Designing a minibinder for a DUF488 domain-containing protein

A cysteine on one of the target's helices is the most distinctive residue of this site, where it lies among small and branched nonpolar side chains bordered by charged ones. The target is a DUF488 domain-containing protein from Alphaproteobacteria, and the binder is a helical miniprotein of 79 residues. Every structure and outcome here is a model's prediction, and none has been checked by experiment.

Target sequence: MQIVTIGYEGATPEAFDRALLDAGVEMVVDVRAMAISRRKGFAKTALRERLASHGINYLHLKGLGDPKPGREAARAGDFARFQRIFGAHMRTCEALADLAILKDLVARQIIALVCYEANAAECHRTVVARAVASSCDCEIVHLGLSGGARIERRRADHRAGEGLAAA

Starting binder: MSEIEKFYERRKKTLIEVAKEAFKELKEEGASEEELKEKLRKVIKSFIKADSKLGYNPEELEELYLRSYKEIFDFAVSQ

This is the structural model for those sequences.
Amino acid sequence: MQIVTIGYEGATPEAFDRALLDAGVEMVVDVRAMAISRRKGFAKTALRERLASHGINYLHLKGLGDPKPGREAARAGDFARFQRIFGAHMRTCEALADLAILKDLVARQIIALVCYEANAAECHRTVVARAVASSCDCEIVHLGLSGGARIERRRADHRAGEGLAAA
Amino acid sequence: MSEIEKFYERRKKTLIEVAKEAFKELKEEGASEEELKEKLRKVIKSFIKADSKLGYNPEELEELYLRSYKEIFDFAVSQ
Repeated sequence: MQIVTIGYEGATPEAFDRALLDAGVEMVVDVRAMAISRRKGFAKTALRERLASHGINYLHLKGLGDPKPGREAARAGDFARFQRIFGAHMRTCEALADLAILKDLVARQIIALVCYEANAAECHRTVVARAVASSCDCEIVHLGLSGGARIERRRADHRAGEGLAAA
Repeated sequence: MSEIEKFYERRKKTLIEVAKEAFKELKEEGASEEELKEKLRKVIKSFIKADSKLGYNPEELEELYLRSYKEIFDFAVSQ
């Protein structure tokens, strides 16, 4: 199984959509707490309609969004505080219900998690992707806008020191 | 079996697993049976709200969960 992540920071709508198409993404799951954007073409309605024109489905799972205190912590560079706040959020009923939807979708099709940040490393979408991968043998594919991808394997017990594999 | 019932049967299994984890924490904190039941109602409500985003009728989902409530609770409380 595979889960894709992508951020639209610094992207044109065309480059963003091309990356999704080249990766074979069938559905975008929007994990923003608020699906609004100063960037043209990335607010909820505009994004959904444009993706539909490519045959890509759209679903907003707001319960998987980073709450305001977590967003503030990440913006301040306090990633330990971000991890605590978002970790606690991921245990709420709202987050768990949306996570259950996401796990079911990932089992049946190629899903891309979408949020703003270009760098996945400290973004909540990576925490969400790892939460899905903890329950399955799953590759996490972090798309870059320059056409590169970074792959994170979730079975670190497969072989120590092989790529980004993790248990 | 209808499409919503097929979906519900998969969803129910997932909901039971979520409830089990929540019950484990609440039991460690000394929660009563009534508190566990109230937690299950909140989990079900959250799942119905989430699943309605997929286009399923929330009233039909609620009816399915209510029919199985005791079964769900009993499985979730078991270890």

At the start, the binder's second helix lays Val43 and Ser46 against the target's Cys93, Phe47 and Ala50 against Ala97, and Ala50 and Leu54 against Ile101. From the first helix, Val18 meets the target's Leu96. Salt bridges join the binder's Arg10 and Lys53 to the target's Asp104 and Asp98, respectively. Each variant is compared with the reference, meaning the best design so far.

Q: What happens when K39Y, in the binder's second helix, is combined with Y65F in its third?

A: Predicted binding is essentially unchanged. Lys39 only grazes the target's Cys93, whereas the tyrosine packs against it. Position 65 makes no lasting contact with the target as either residue. The added packing brings no net benefit in this pairing, and neither substitution is kept.

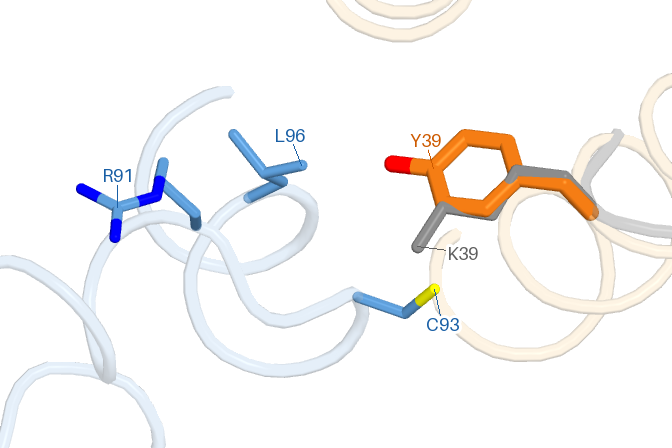
K39Y near the target's Arg91, Cys93 and Leu96, with the old binder laid onto the new pose, the old side chain gray, the new one orange and target residues blue. The close-ups each come from a single predicted structure, whose polar contacts are dashed; the text follows the consensus of the predictions, so the two can differ.

Q: How does L54A, in the second helix, fare?

A: It brings a large predicted loss. The binder's Leu54 rests on the target's Ile101, and with alanine there the model finds no reliable way to dock the binder. A methyl group probably cannot reach across the space that leucine fills. Leu54 stays.

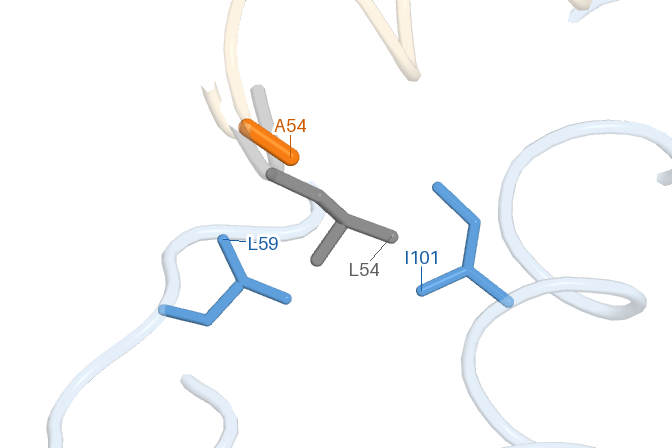
L54A beside the target's Leu59 and Ile101, with the variant laid onto the earlier design's pose.

Q: What does D51W do in the same helix?

A: It is predicted to weaken binding. The binder's Asp51 only brushes the target's Ile101, and the tryptophan variant has no dependable placement. A large ring might seem a natural partner for isoleucine, but there are no trustworthy new contacts to show why it fares worse. Asp51 is retained.

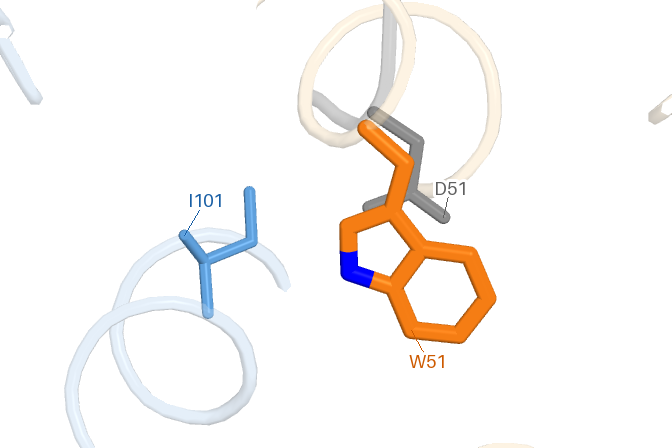
D51W beside the target's Ile101.

Q: What about V18A, in the first helix?

A: Predicted binding is improved, and this variant becomes the reference. The binder's Val18 packs against the target's Leu96, while alanine hardly reaches it. The binder's Glu21, about a turn along the helix, now settles against Leu96. The smaller side chain may give the helix room to sit more comfortably, and alanine also favors helical structure more than valine does.

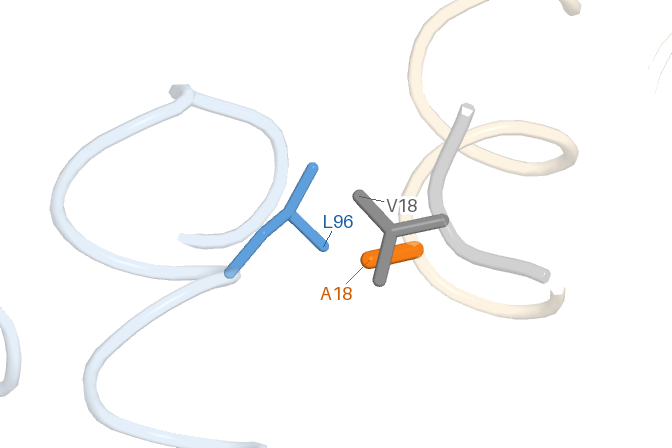
V18A beside the target's Leu96.

Q: What follows if that position changes again, with A18E?

A: The variant is a much poorer predicted binder. Like alanine, glutamate makes only glancing contact with the target's Leu96, but the packing of the binder's Glu21 on that leucine disappears. A longer, charged side chain probably suits this nonpolar spot badly. Ala18 remains.

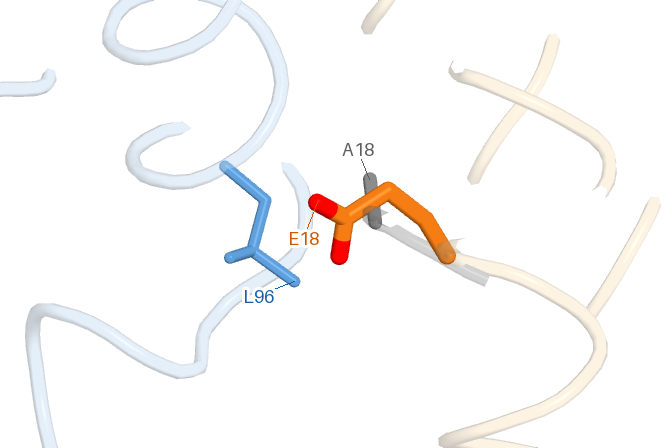
A18E beside the target's Leu96.

Q: How does the second helix respond to A50P?

A: Predicted binding is sharply reduced. The binder's Ala50 nestles against the target's Ala97 and Ile101, and the proline variant cannot be placed with confidence. Proline lacks the amide hydrogen needed for a helical hydrogen bond, so it likely distorts the helix just where it meets the target. Ala50 is kept.

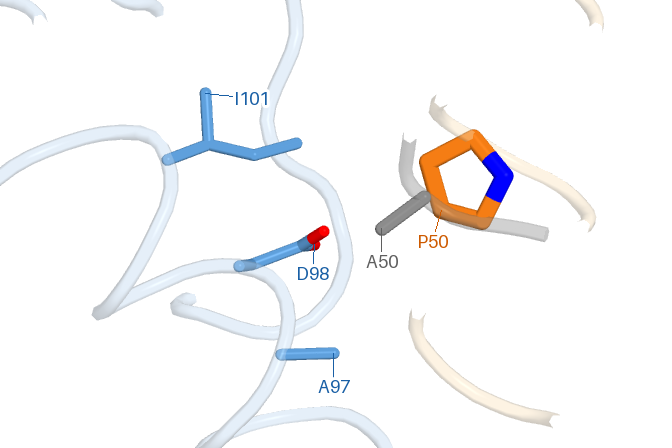
A50P near the target's Ala97, Asp98 and Ile101, with the variant laid onto the earlier design's pose.

Q: What is the effect of R10W, in the first helix?

A: The result is a predicted loss. The binder's Arg10 forms a salt bridge with the target's Asp104, though it also lies near the like-charged Arg108. Tryptophan packs against Asp104 and hydrogen-bonds to it, and the binder's Arg11 takes up a salt bridge with that aspartate. These replacements apparently do not make up for the original charge pair, so Arg10 stays.

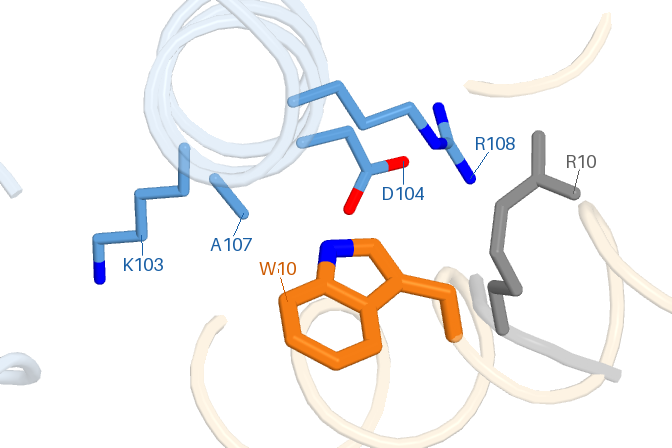
R10W among the target's Lys103, Asp104, Ala107 and Arg108.

Q: Where does K39H, in the second helix, leave the design?

A: Predicted binding is reduced, and Lys39 is retained. In the current reference this lysine packs on the target's Cys93, which histidine scarcely touches. At the target's Leu96, the binder's Phe47 gains contact while its Glu21 loses it. Since the earlier tyrosine also reached Cys93 in a variant with no predicted penalty, reach may matter more here than charge.

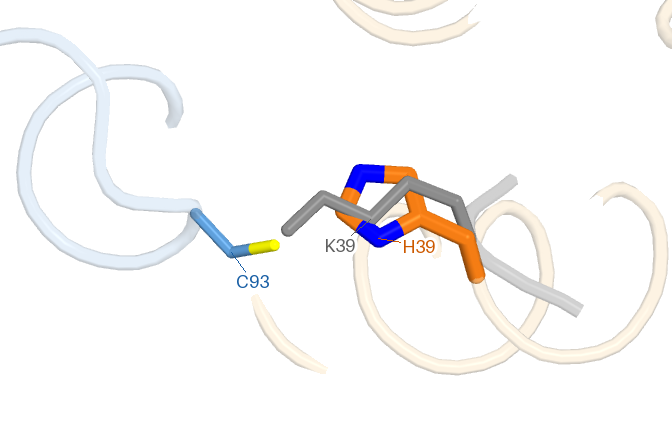
K39H beside the target's Cys93.

Q: What comes of D51N, in the same helix?

A: This variant is a poorer predicted binder. Asparagine packs on the target's Ile101, which aspartate only skims. Meanwhile the binder's Arg11 leaves the target's Ala100 to lie against Asp104 and form a salt bridge with it. The contacts do not clearly explain the loss. Both replacements tried remove the negative charge of Asp51, so that charge may be useful, and it is kept.

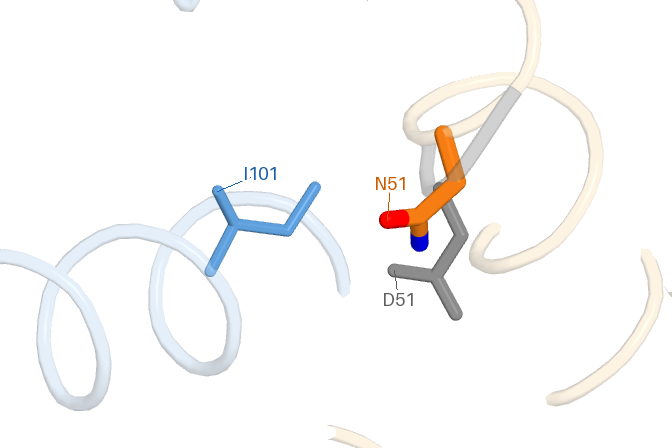
D51N beside the target's Ile101.

Q: And L54K, a turn farther along?

A: It is predicted to weaken binding greatly. The reference has the binder's Leu54 against the target's Ile101, while the lysine variant yields no convincing docked arrangement. Lysine has length but ends in a charge. Together with the alanine result, this suggests that the position needs both bulk and nonpolar character, and leucine remains.

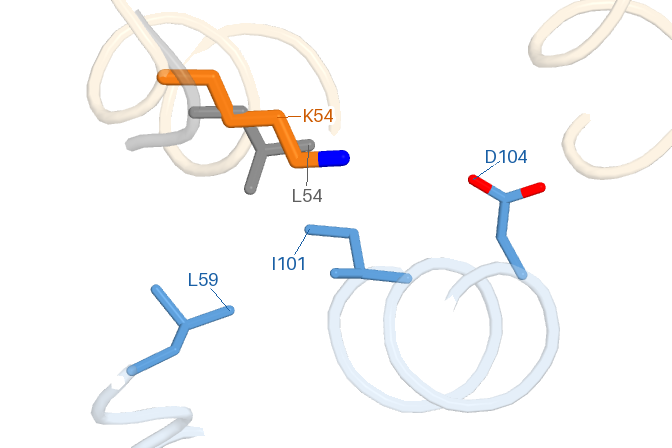
L54K near the target's Leu59, Ile101 and Asp104.

Q: What do V43L and S46A do together in the second helix?

A: They give a predicted gain, and both pass into the new reference. The binder's Val43 by now has little contact with the target's Cys93, whereas leucine reaches both Cys93 and Leu96. Position 46 packs on Cys93 as either serine or alanine. The binder's Phe47 also picks up Leu96, while its Ala50 loses contact with Ile101. More nonpolar cover around the cysteine is a plausible cause, but the gain cannot be assigned to either substitution alone.

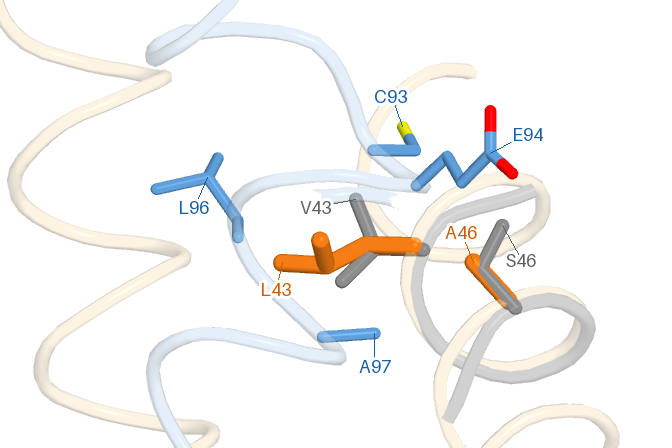
V43L and S46A near the target's Cys93, Glu94, Leu96 and Ala97.

Q: How does R11M, in the first helix, compare?

A: Predicted binding is greatly improved, making this the reference. The binder's Arg11 lies on the target's Ala100 and Ile101 and hydrogen-bonds to the backbone of Ala97. Methionine gives up that bond but keeps the packing, and the binder's Phe7 joins it on Ile101. The gain comes even though the binder's Glu25 loses a salt bridge to Arg91 and its Phe47 leaves Leu96. Methionine likely covers this nonpolar patch without the cost of partly burying a charge.

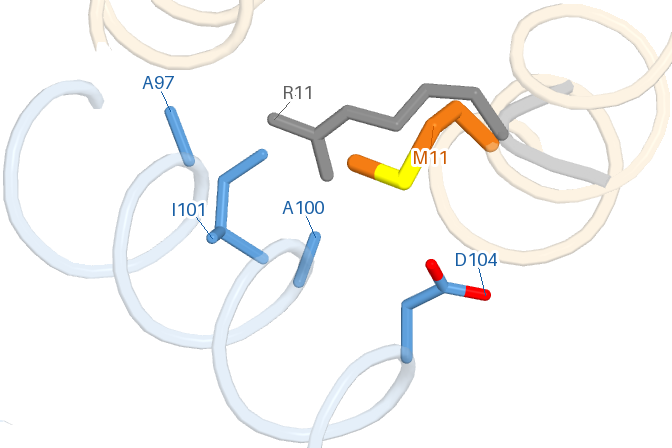
R11M near the target's Ala97, Ala100, Ile101 and Asp104.

Q: What happens with R10A in the first helix and A50H in the second?

A: There is a large predicted loss, and neither is adopted. In the reference, the binder's Arg10 packs on the target's Asp104 and Arg108 and pairs its charge with Asp104, while Ala50 again touches both Ala97 and Ile101. The variant's placement is too uncertain to read. Losing the salt bridge, crowding a tight spot with histidine, or both could be responsible.

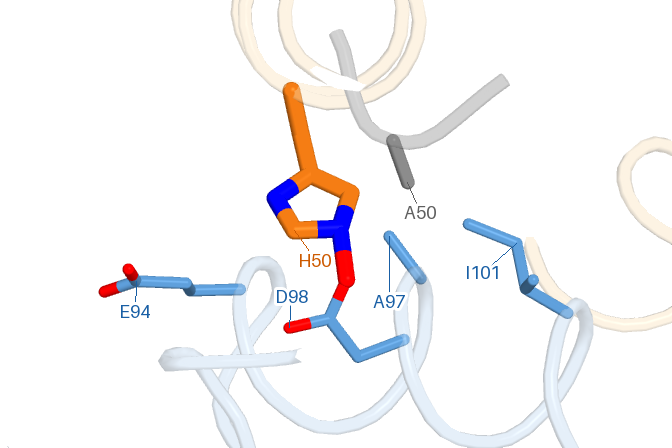
A50H near the target's Glu94, Ala97, Asp98 and Ile101.

Q: What does E25Q do in the first helix?

A: Predicted binding stays about level. The binder's Glu25 is now only in marginal contact with the target's Arg91, and the same holds for glutamine. The charge seems to contribute little at this edge, and the reference stands.

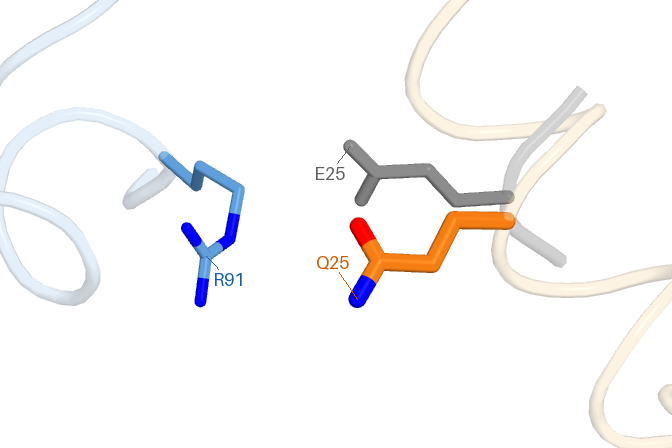
E25Q beside the target's Arg91.

Q: And E25D, at the same position?

A: Predicted binding is again about unchanged. Aspartate keeps the charge on a shorter side chain and, like glutamate, just grazes the target's Arg91. The position appears tolerant of such modest changes, and Glu25 is left in place.

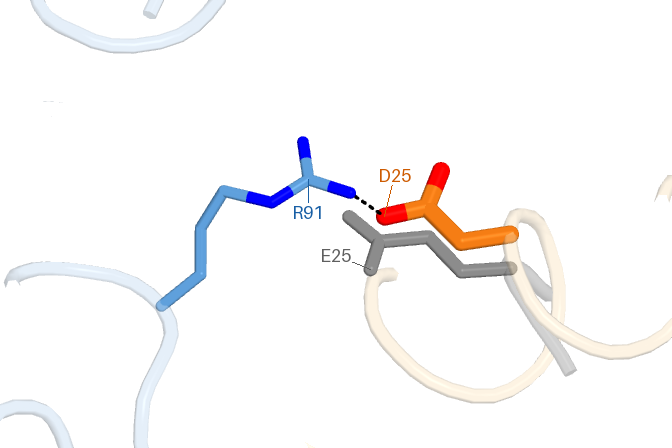
E25D beside the target's Arg91.

Q: How does A46G, in the second helix, turn out?

A: It is predicted to weaken binding, so Ala46 stays. Alanine packs on the target's Cys93, whereas glycine loses that contact and only brushes Ala97. Farther along, the binder's Leu54 loses its packing on the target's Leu59. Removing the methyl group probably leaves a gap and makes the helix more flexible.

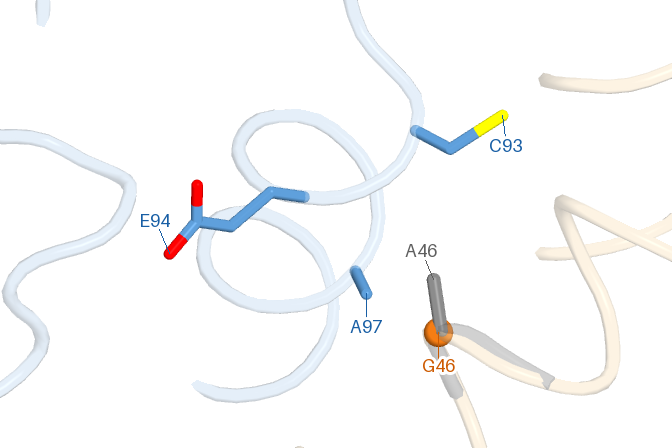
A46G near the target's Cys93, Glu94 and Ala97.

The best design overall carries R11M, V18A, V43L and S46A. It is a much better predicted binder than the start, and its interface is modelled with confidence.

Final binder: MSEIEKFYERMKKTLIEAAKEAFKELKEEGASEEELKEKLRKLIKAFIKADSKLGYNPEELEELYLRSYKEIFDFAVSQ

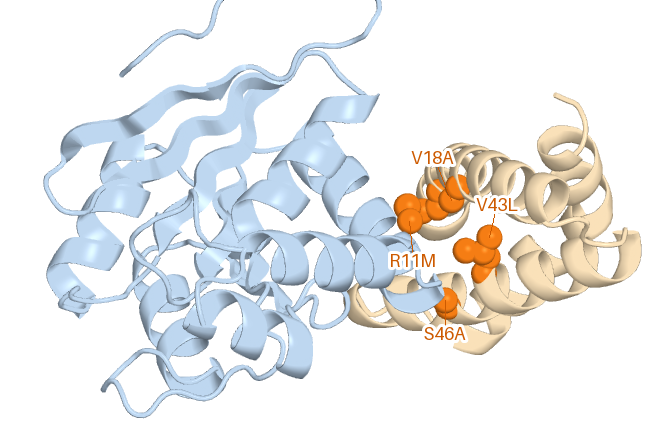
The whole final complex, with the target pale blue, the binder pale orange and the side chains that differ from the start shown as orange spheres.

The predictions favor close, mostly nonpolar cover along the target's helix from Cys93 to Ile101. On the binder, Lys39, Leu43 and Ala46 surround the cysteine, and Leu43 also reaches Leu96. Phe47 covers the target's Ala97 and Ala100, with Thr14 beside the latter. The target's Ile101 gathers Phe7, Met11, Ala50 and Leu54, and that leucine extends to Leu59. Binder positions 11 and 54 do best with sizeable nonpolar side chains, while alanine suits 18, 46 and 50.

At the rim, the favored design pairs its Arg10 with the target's Asp104 and its Lys53 with Asp98, the latter never varied. It also keeps Asp51, while position 25 accepts glutamine or aspartate. The predictions argue against charge at binder positions 11, 18 and 54, shrinking Leu54, histidine at 39, tryptophan at 10 or 51, and proline or glycine at the contact positions tried in the second helix.